Designing a nanobody against a KTSC domain protein

The target is a KTSC domain-containing protein from a candidate division KSB1 bacterium, and the sequence used here may be one domain of it.

Target sequence: MASAILETKIERQPLKSHKLVSAGYDSDTWTFEVELKNGKVFQYYGVPEYIYKLFEEEDAKARFFDEYIKDAGYSFSQVD

The site is a mostly helical surface, where the target's Y50, I51, L54, F64 and Y68 offer hydrophobic contact. Its charged residues include E57, E58 and R63, and a loop runs from A72 to Y74.

Starting nanobody: QVQLQESGGGLVQAGDSLRLSCAASGRTFNILVSGWFRQAPGKEREFVAGILLGLRKTHYADFVKGRFTISRDNVKNTVYLQMNSLKPEDTAVYYCAALVRYRDGGGLYVQMYWGQGTQVTVSS

Predicted starting complex, target first:
């Protein structure tokens, strides 16, 4: 079933990036959420909070996302 | 798999320095991130410092304030935490951690590995 009406509620913060619009994290579920410039939103599961903390501090947001989240091997879903 | 072993902890006085070491063995070429955490009695484990191997960048918790430096010796597969100007508040068990990527059954996976910890005690 499509769940477009009942979206996952992770608060996102805006980012300064050529690729990423916003990102957020839920430490209770270990879920990283990212909004891309193309309008798509993805959730990545099982992401340790430590990785999100490093992401927050990293200036090169897009490279970090690609190397340490997108291409790292986490399960993921497109949620928008 | 990856095994991590910390060393270099001890009892020192405020203002002293210590260098912690974390030797990695096993499939170490798959390490993405190495880092240090600490846990004081009755508190949750907290991030201290991390090194991103692909980006070759270091990150530090705010409480470090330039006192600690993380570094890596690629030949020895060893990560160091140089701790200067130690304070009693730095008293904790310090844990080495590594985020490791590996391939299994055609899938790509990550796992966090931890050392056993090394005690650092700073007396006033």
């Amino acid at each position: 079933m499509a769940s477009a009406i009942l979206e996952t509620k992770i608060e996102r913060q805006p980012l300064k990036s050529h690729k990423l619009v916003s990102a957020g994290y839920d430490s209770d579920t270990w879920t990283f959420e990212v909004e891309l410039k193309n309008g798509k939103v993805f959730q990545y599961y099982g992401v340790p909070e430590y990785i999100y903390k490093l992401f927050e501090e990293e200036d090169a947001k897009a490279r970090f996302f690609d190397e340490y989240i997108k291409d790292a091997g986490y399960s993921f879903s497109q949620v928008d | 798999q990856v095994q991590l072993q910390e060393s270099g902890g001890g009892l020192v006085q405020a203002g002293d320095s210590l260098r912690l070491s974390c030797a990695a063995s096993g499939r170490t070429f798959n390490i993405l991130v190495s880092g240090w955490f600490r846990q004081a009695p009755g508190k949750e484990r907290e991030f201290v410092a991390g090194i991103l191997l692909g980006l070759r960048k270091t990150h530090y918790a705010d409480f470090v304030k330039g006192r600690f430096t993380i570094s890596r010796d690629n030949v020895k597969n060893t990560v160091y935490l140089q701790m200067n100007s130690l304070k009693p508040e730095d008293t904790a068990v310090y844990y080495c951690a590594a985020l490791v990527r590996y391939r299994d059954g055609g899938g790509l996976y990550v796992q966090m590995y931890w050392g056993q910890g090394t005690q650092v005690t700073v007396s006033s």

Numbering is sequential along each chain rather than by an antibody scheme. All structures and outcomes here are computed predictions, untested by experiment. Each variant is built on and compared with the working design, the best so far.

1. What does L to Y at position 55 do? This CDR2 leucine lies against the target's E58, R63, F64 and Y68, and its backbone hydrogen bonds to Y68. Result: the substitution is predicted to weaken binding. No reliable pose emerges, perhaps because the ring is too big for the space.

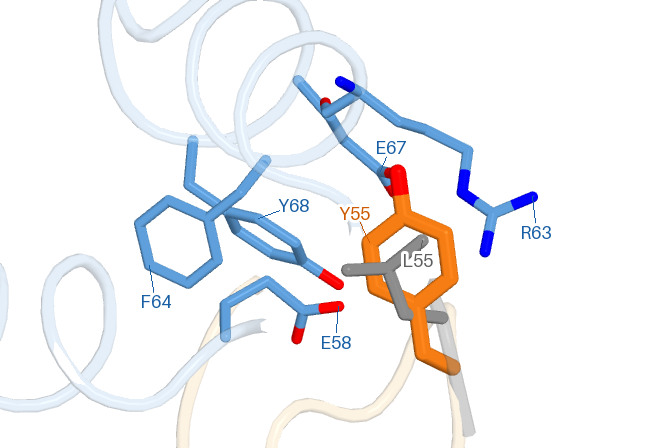
L to Y at position 55 near the target's E58, R63, F64 and Y68, with the old side chain gray, the new one orange and target residues blue. Dashes in these pictures mark polar contacts in a single prediction; a bond that most other predictions lack is treated as absent in the text.

2. What about G to S at position 50 with L to F at position 52? In CDR2, G50 has no consistent target contact, while L52 rests against the target's F64 and Y68. Result: predicted binding weakens, and the pose is uncertain. Both substitutions add bulk, and either could be responsible.

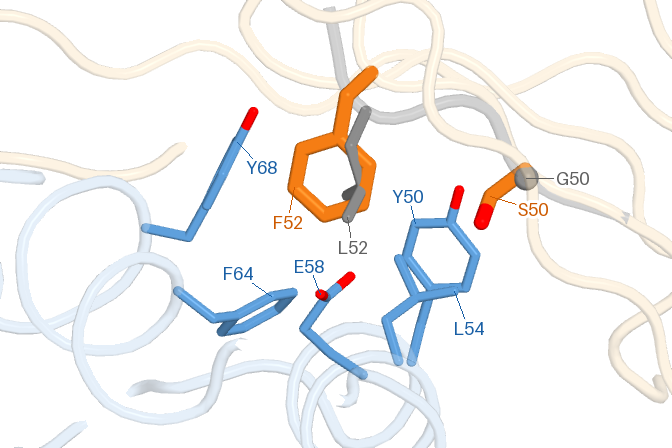
G to S at position 50 and L to F at position 52, overlaid on the earlier pose near the target's L54, F64 and Y68.

3. How does L to Y at position 53 fare? This CDR2 leucine only grazes the target's Y68. Result: the variant is predicted to strengthen binding and becomes the working design. Y53 hydrogen bonds to Y68 through its backbone, so the ring may help indirectly by settling the loop.

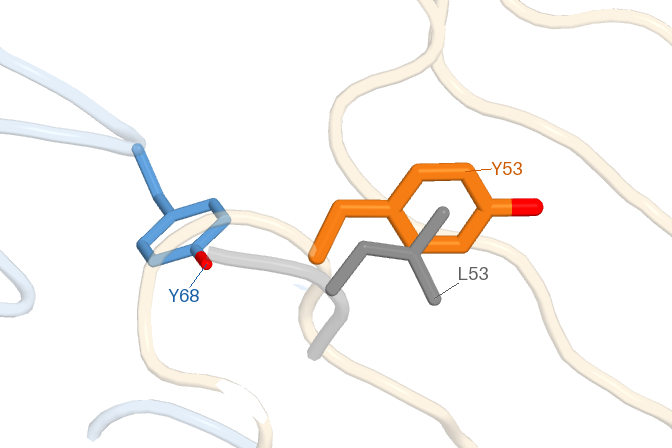
L to Y at position 53 beside the target's Y68.

4. What follows from A to P at position 98 with V to Y at position 110? In CDR3, A98 makes no lasting target contact, and V110 meets the target's A72 and Y74. Result: the pair is expected to weaken binding, and no dependable pose is found. Proline could distort the backbone, or tyrosine could crowd the target's loop.

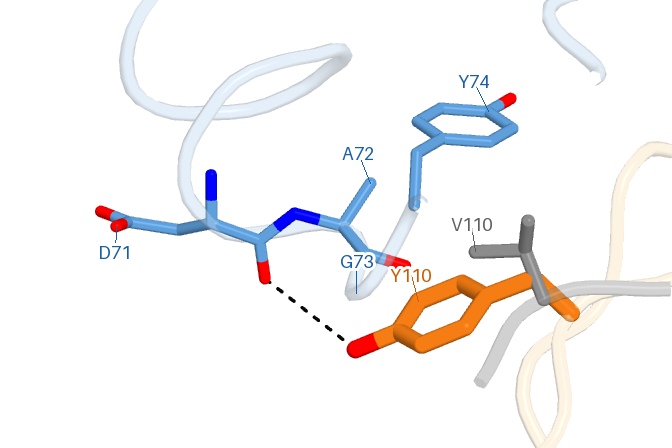
V to Y at position 110 near the target's A72, G73 and Y74.

5. What happens with L to W at position 55 and M to W at position 112? L55 touches the target's E58, R63, F64 and Y68, while M112 in CDR3 touches its P48 and Y50. Result: predicted binding is far weaker. The nanobody cannot be placed with confidence, and either large ring might be obstructing the fit.

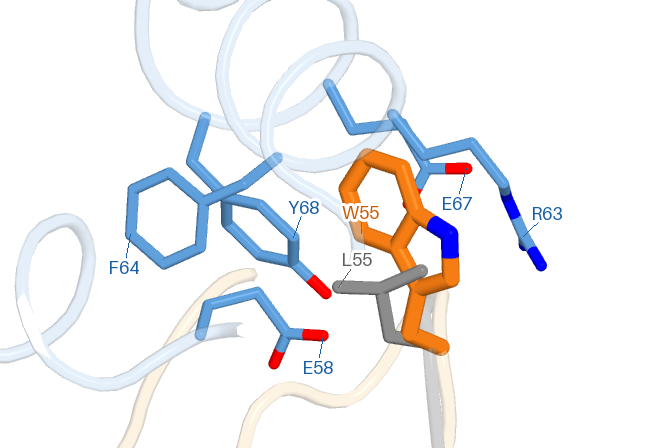
L to W at position 55, overlaid on the earlier pose near the target's E58, R63, F64 and Y68.

6. How about V to A at position 110 with M to T at position 112? The valine contacts the target's A72 and Y74, and the methionine its P48 and Y50. Result: the pair is predicted to strengthen binding greatly, and both substitutions enter the working design. A110 keeps the valine's partners, and T112 lies against Y50 and hydrogen bonds to it, although the nanobody's Y53 loses its bond to the target's Y68. Shorter side chains may let CDR3 sit closer, but their contributions cannot be separated.

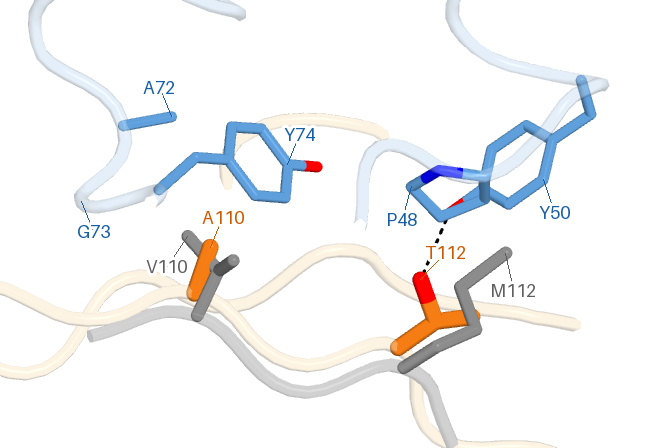
V to A at position 110 and M to T at position 112 near the target's P48, Y50, A72 and Y74.

7. What is the effect of Y to V at position 109? This CDR3 tyrosine just brushes the target's A72 and G73. Result: predicted binding is about the same, so the tyrosine stays. Valine makes equally faint contact, suggesting that the ring adds little.

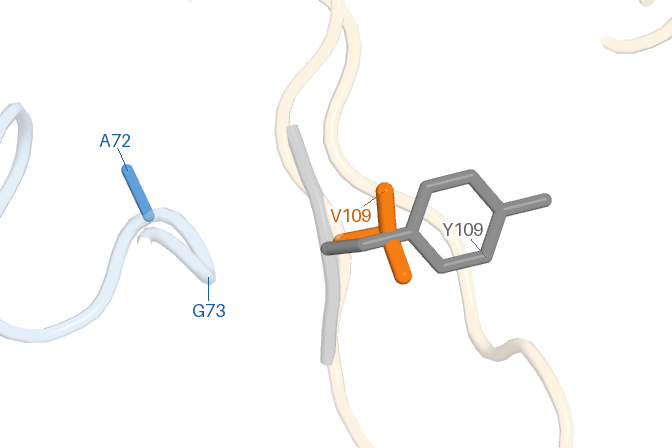
Y to V at position 109 beside the target's A72 and G73.

8. What does L to W at position 99 do? This CDR3 leucine sits against the target's I51. Result: the substitution is predicted to weaken binding sharply. W99 reaches both Y50 and I51 on the target, but the nanobody's T112 loses its hold on Y50, hydrogen bond included, and its A110 no longer lies against A72. The ring appears to displace useful neighbors.

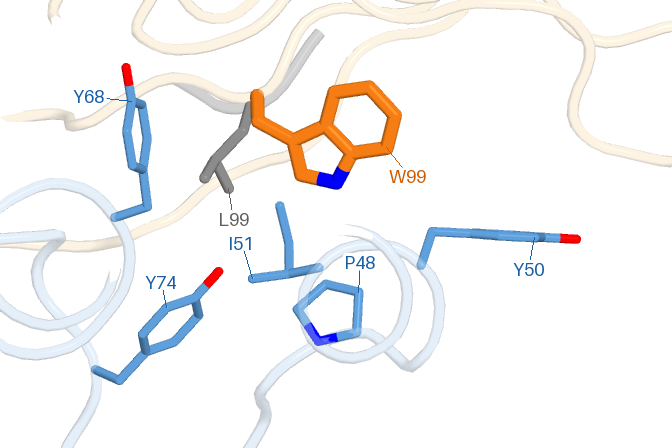
L to W at position 99 near the target's Y50, I51 and Y68.

9. How does Y to Q at position 109 compare? The tyrosine has only marginal contact with the target's A72 and G73. Result: no real change in binding is predicted, and the working design stands. Polar glutamine skims the same residues, as might be expected at the rim of an interface.

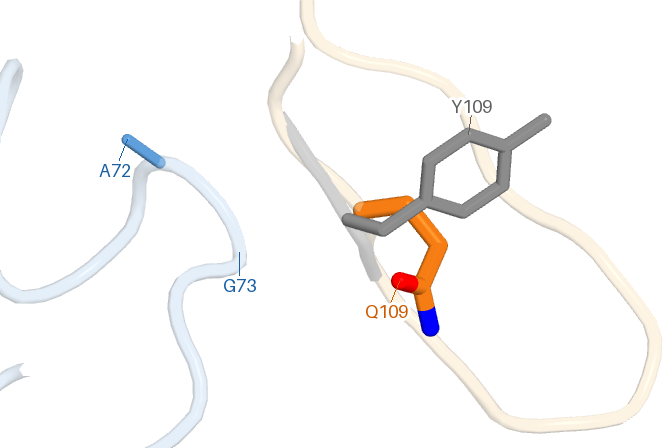
Y to Q at position 109 beside the target's A72 and G73.

10. What comes of L to I at position 55? Leucine nestles among the target's E58, R63, F64 and Y68, with a backbone hydrogen bond to Y68. Result: modelled binding weakens. I55 retains all of this, and the nanobody's G54 even gains a backbone hydrogen bond to the target's R63. The contacts do not explain the loss, though branching nearer the backbone may fit less well.

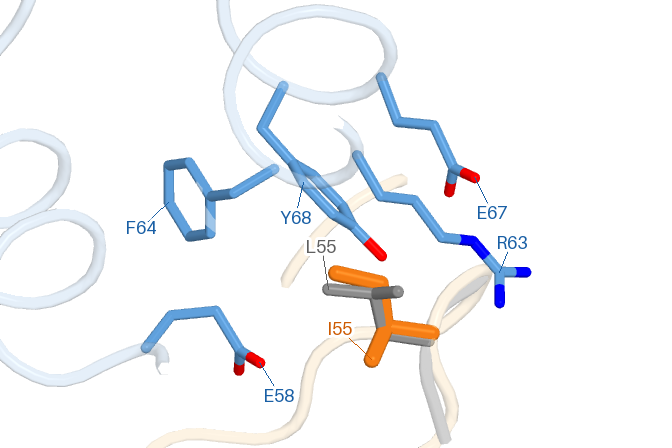
L to I at position 55 among the target's E58, R63, F64 and Y68.

11. What about T to R at position 112? Threonine touches the target's Y50 and hydrogen bonds to it. Result: a large loss of binding is predicted, with no trustworthy pose. A long, charged side chain probably cannot reproduce the close fit of a short, hydroxyl-bearing one.

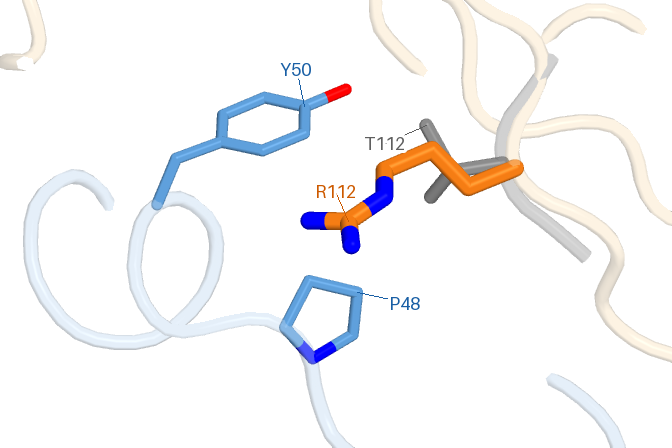
T to R at position 112 near the target's P48 and Y50.

12. What happens with L to S at position 55? Leucine's side chain contacts the target's E58, R63, F64 and Y68. Result: the variant is predicted to bind much more weakly. S55 preserves the backbone hydrogen bond to Y68 but none of the packing. Together with the tyrosine and isoleucine variants, this suggests a spot that needs hydrophobic filling of a particular shape.

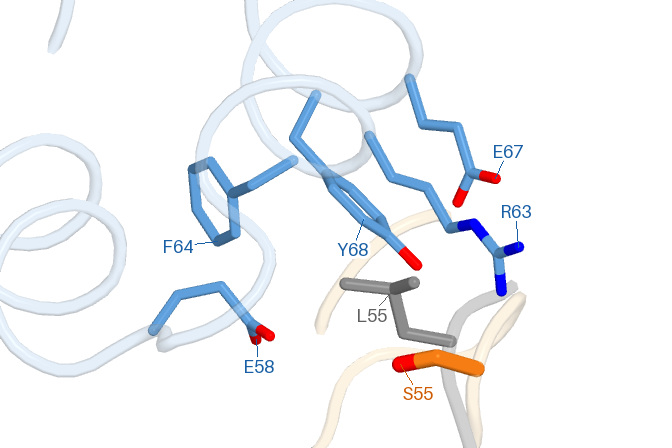
L to S at position 55 among the target's E58, R63, F64 and Y68.

13. How does L to Y at position 52 fare? This leucine leans on the target's F64 and Y68. Result: expected binding falls steeply, and the pose is unresolved. Phenylalanine here also came with a predicted loss, although in a pair, so there may be too little room for a ring.

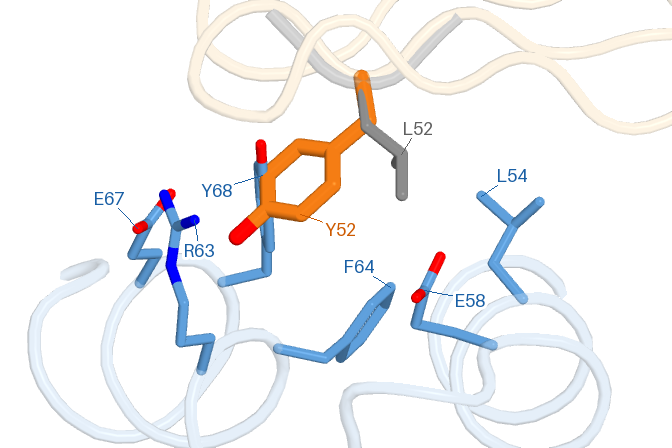
L to Y at position 52, overlaid on the earlier pose near the target's L54, F64 and Y68.

14. What follows from L to F at position 99 with T to M at position 112? L99 touches the target's I51, and T112 hydrogen bonds to its Y50. Result: the pair is predicted to weaken binding severely, and no convincing pose appears. Crowding at position 99 and removal of the threonine hydroxyl are both plausible causes.

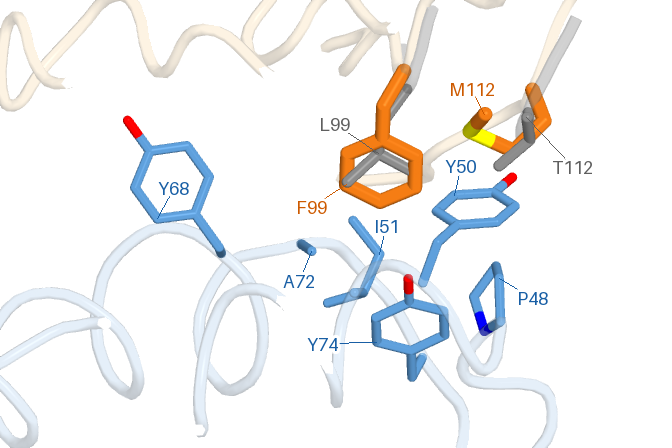
L to F at position 99 and T to M at position 112 near the target's P48, Y50 and I51.

15. What is the effect of V to F at position 33? In the working design, this CDR1 valine contacts the target's Y68. Result: predicted binding strengthens, and F33 is carried forward. The ring lies against the target's Y50 and L54, likely covering hydrophobic surface that valine is too short to fill. The nanobody's L32 and Y53 gain backbone hydrogen bonds to the target's Y68, while its L55 loses one.

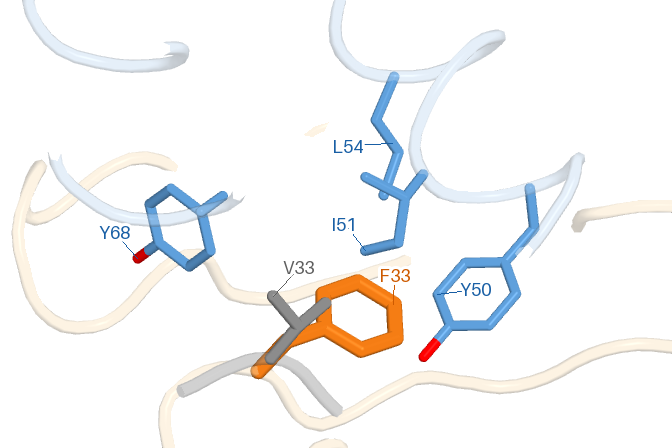
V to F at position 33 near the target's Y50, L54 and Y68.

16. What does L to K at position 99 do? Leucine now makes only light contact with the target's Y50, I51, Y68 and Y74. Result: the substitution is predicted to weaken binding greatly. K99 touches the target's A72 and hydrogen bonds to its backbone. Contacts shift elsewhere too: among other changes, the nanobody's F33 and F47 leave the target's L54, and its L32 loses the bond to Y68. With both lysine and tryptophan disturbing other contacts, leucine may serve as a compact, nonpolar spacer.

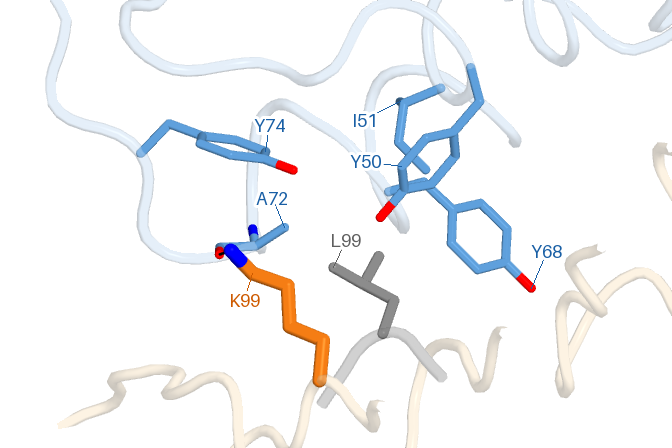
L to K at position 99 near the target's Y50, I51, A72 and Y74.

17. How about L to I at position 32? This CDR1 leucine touches the target's Y68 and A72, and its backbone hydrogen bonds to Y68. Result: modelled binding is essentially unchanged, and leucine remains. I32 keeps both interactions with Y68 but drops A72, which suggests that contact is minor.

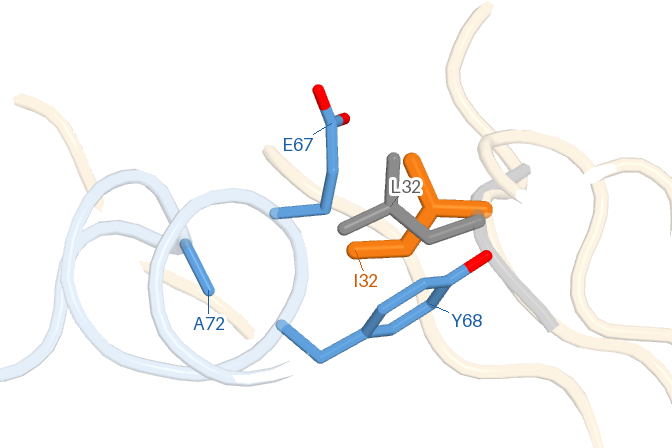
L to I at position 32 near the target's Y68 and A72.

18. What does Y to V at position 109 do with F33 in place? The tyrosine still only skirts the target's A72 and G73. Result: binding is again predicted to hold level, and the substitution is not kept. Valine makes the same glancing contacts, consistent with a peripheral position.

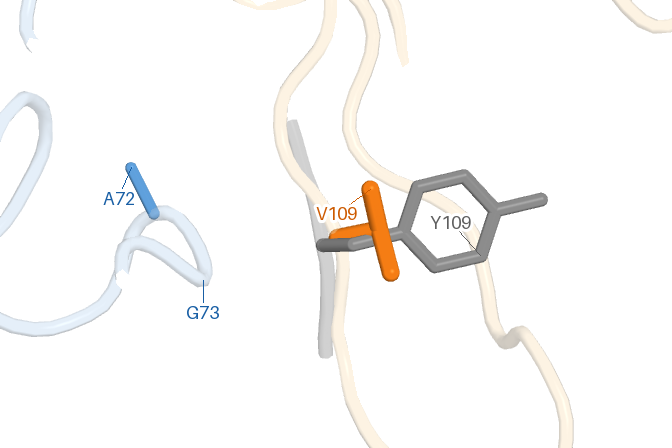
Y to V at position 109 next to the target's A72 and G73.

19. What comes of T to W at position 112? Threonine rests against the target's Y50 and hydrogen bonds to it. Result: much weaker binding is predicted. W112 meets the target's P48 and I51 instead, and the nanobody's A110 picks up the target's G73, but its F33 loses Y50. The bulky ring seems to pry the nanobody away from that tyrosine.

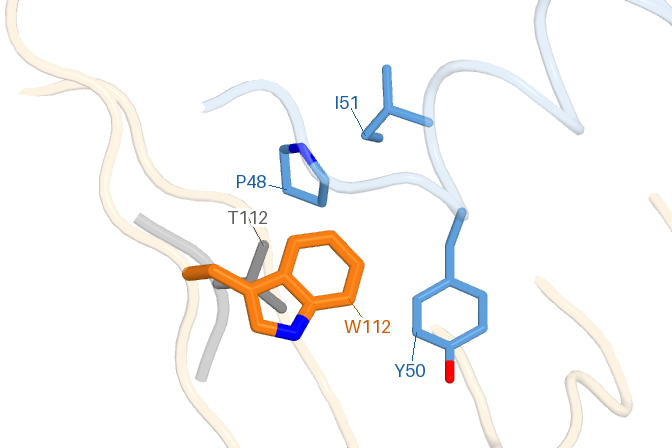
T to W at position 112 near the target's P48, Y50 and I51.

The best design overall is variant 15, which carries V to F at position 33, L to Y at position 53, V to A at position 110 and M to T at position 112. It has a confidently modelled interface and is predicted to bind far more strongly than the start.

Final nanobody: QVQLQESGGGLVQAGDSLRLSCAASGRTFNILFSGWFRQAPGKEREFVAGILYGLRKTHYADFVKGRFTISRDNVKNTVYLQMNSLKPEDTAVYYCAALVRYRDGGGLYAQTYWGQGTQVTVSS

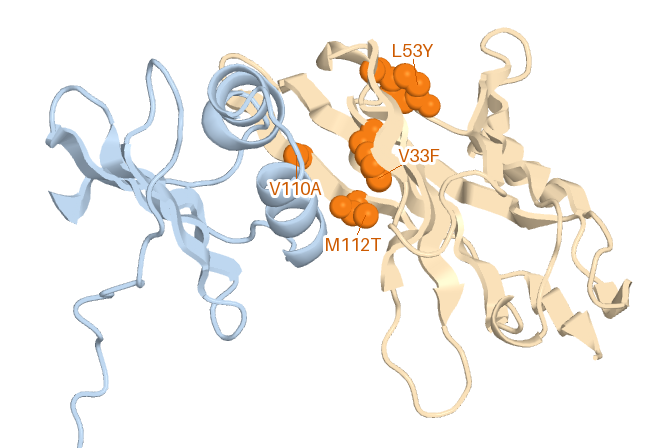
The final complex, with the target pale blue, the nanobody pale orange and the side chains that differ from the start as orange spheres.

The predictions favor a binder that engages both Y50 and Y68 on the target. Around Y50 and L54, they favor an aromatic ring at nanobody position 33, alongside the framework's F37, F47 and W114. In CDR3 they favor small residues at positions 110 and 112, gained as a pair: alanine against the target's A72 and Y74, with a backbone hydrogen bond to A72, and threonine bonded to its Y50.

Around the target's F64 and Y68, the preference is for leucines at nanobody positions 52 and 55 and tyrosine at 53, with the backbones of 32, 53 and 54 hydrogen bonding to Y68. The nanobody's K57 forms a salt bridge with the target's E58, its H59 hydrogen bonds to E58, and its R101 bonds to the backbone of the target's D71, though none of these is tested by substitution.

Nanobody position 109 tolerates valine or glutamine, and position 32 accepts isoleucine. The predictions argue against rings at position 52, against larger, smaller or differently branched residues at 55, and against bulky or positively charged side chains at 99 and 112.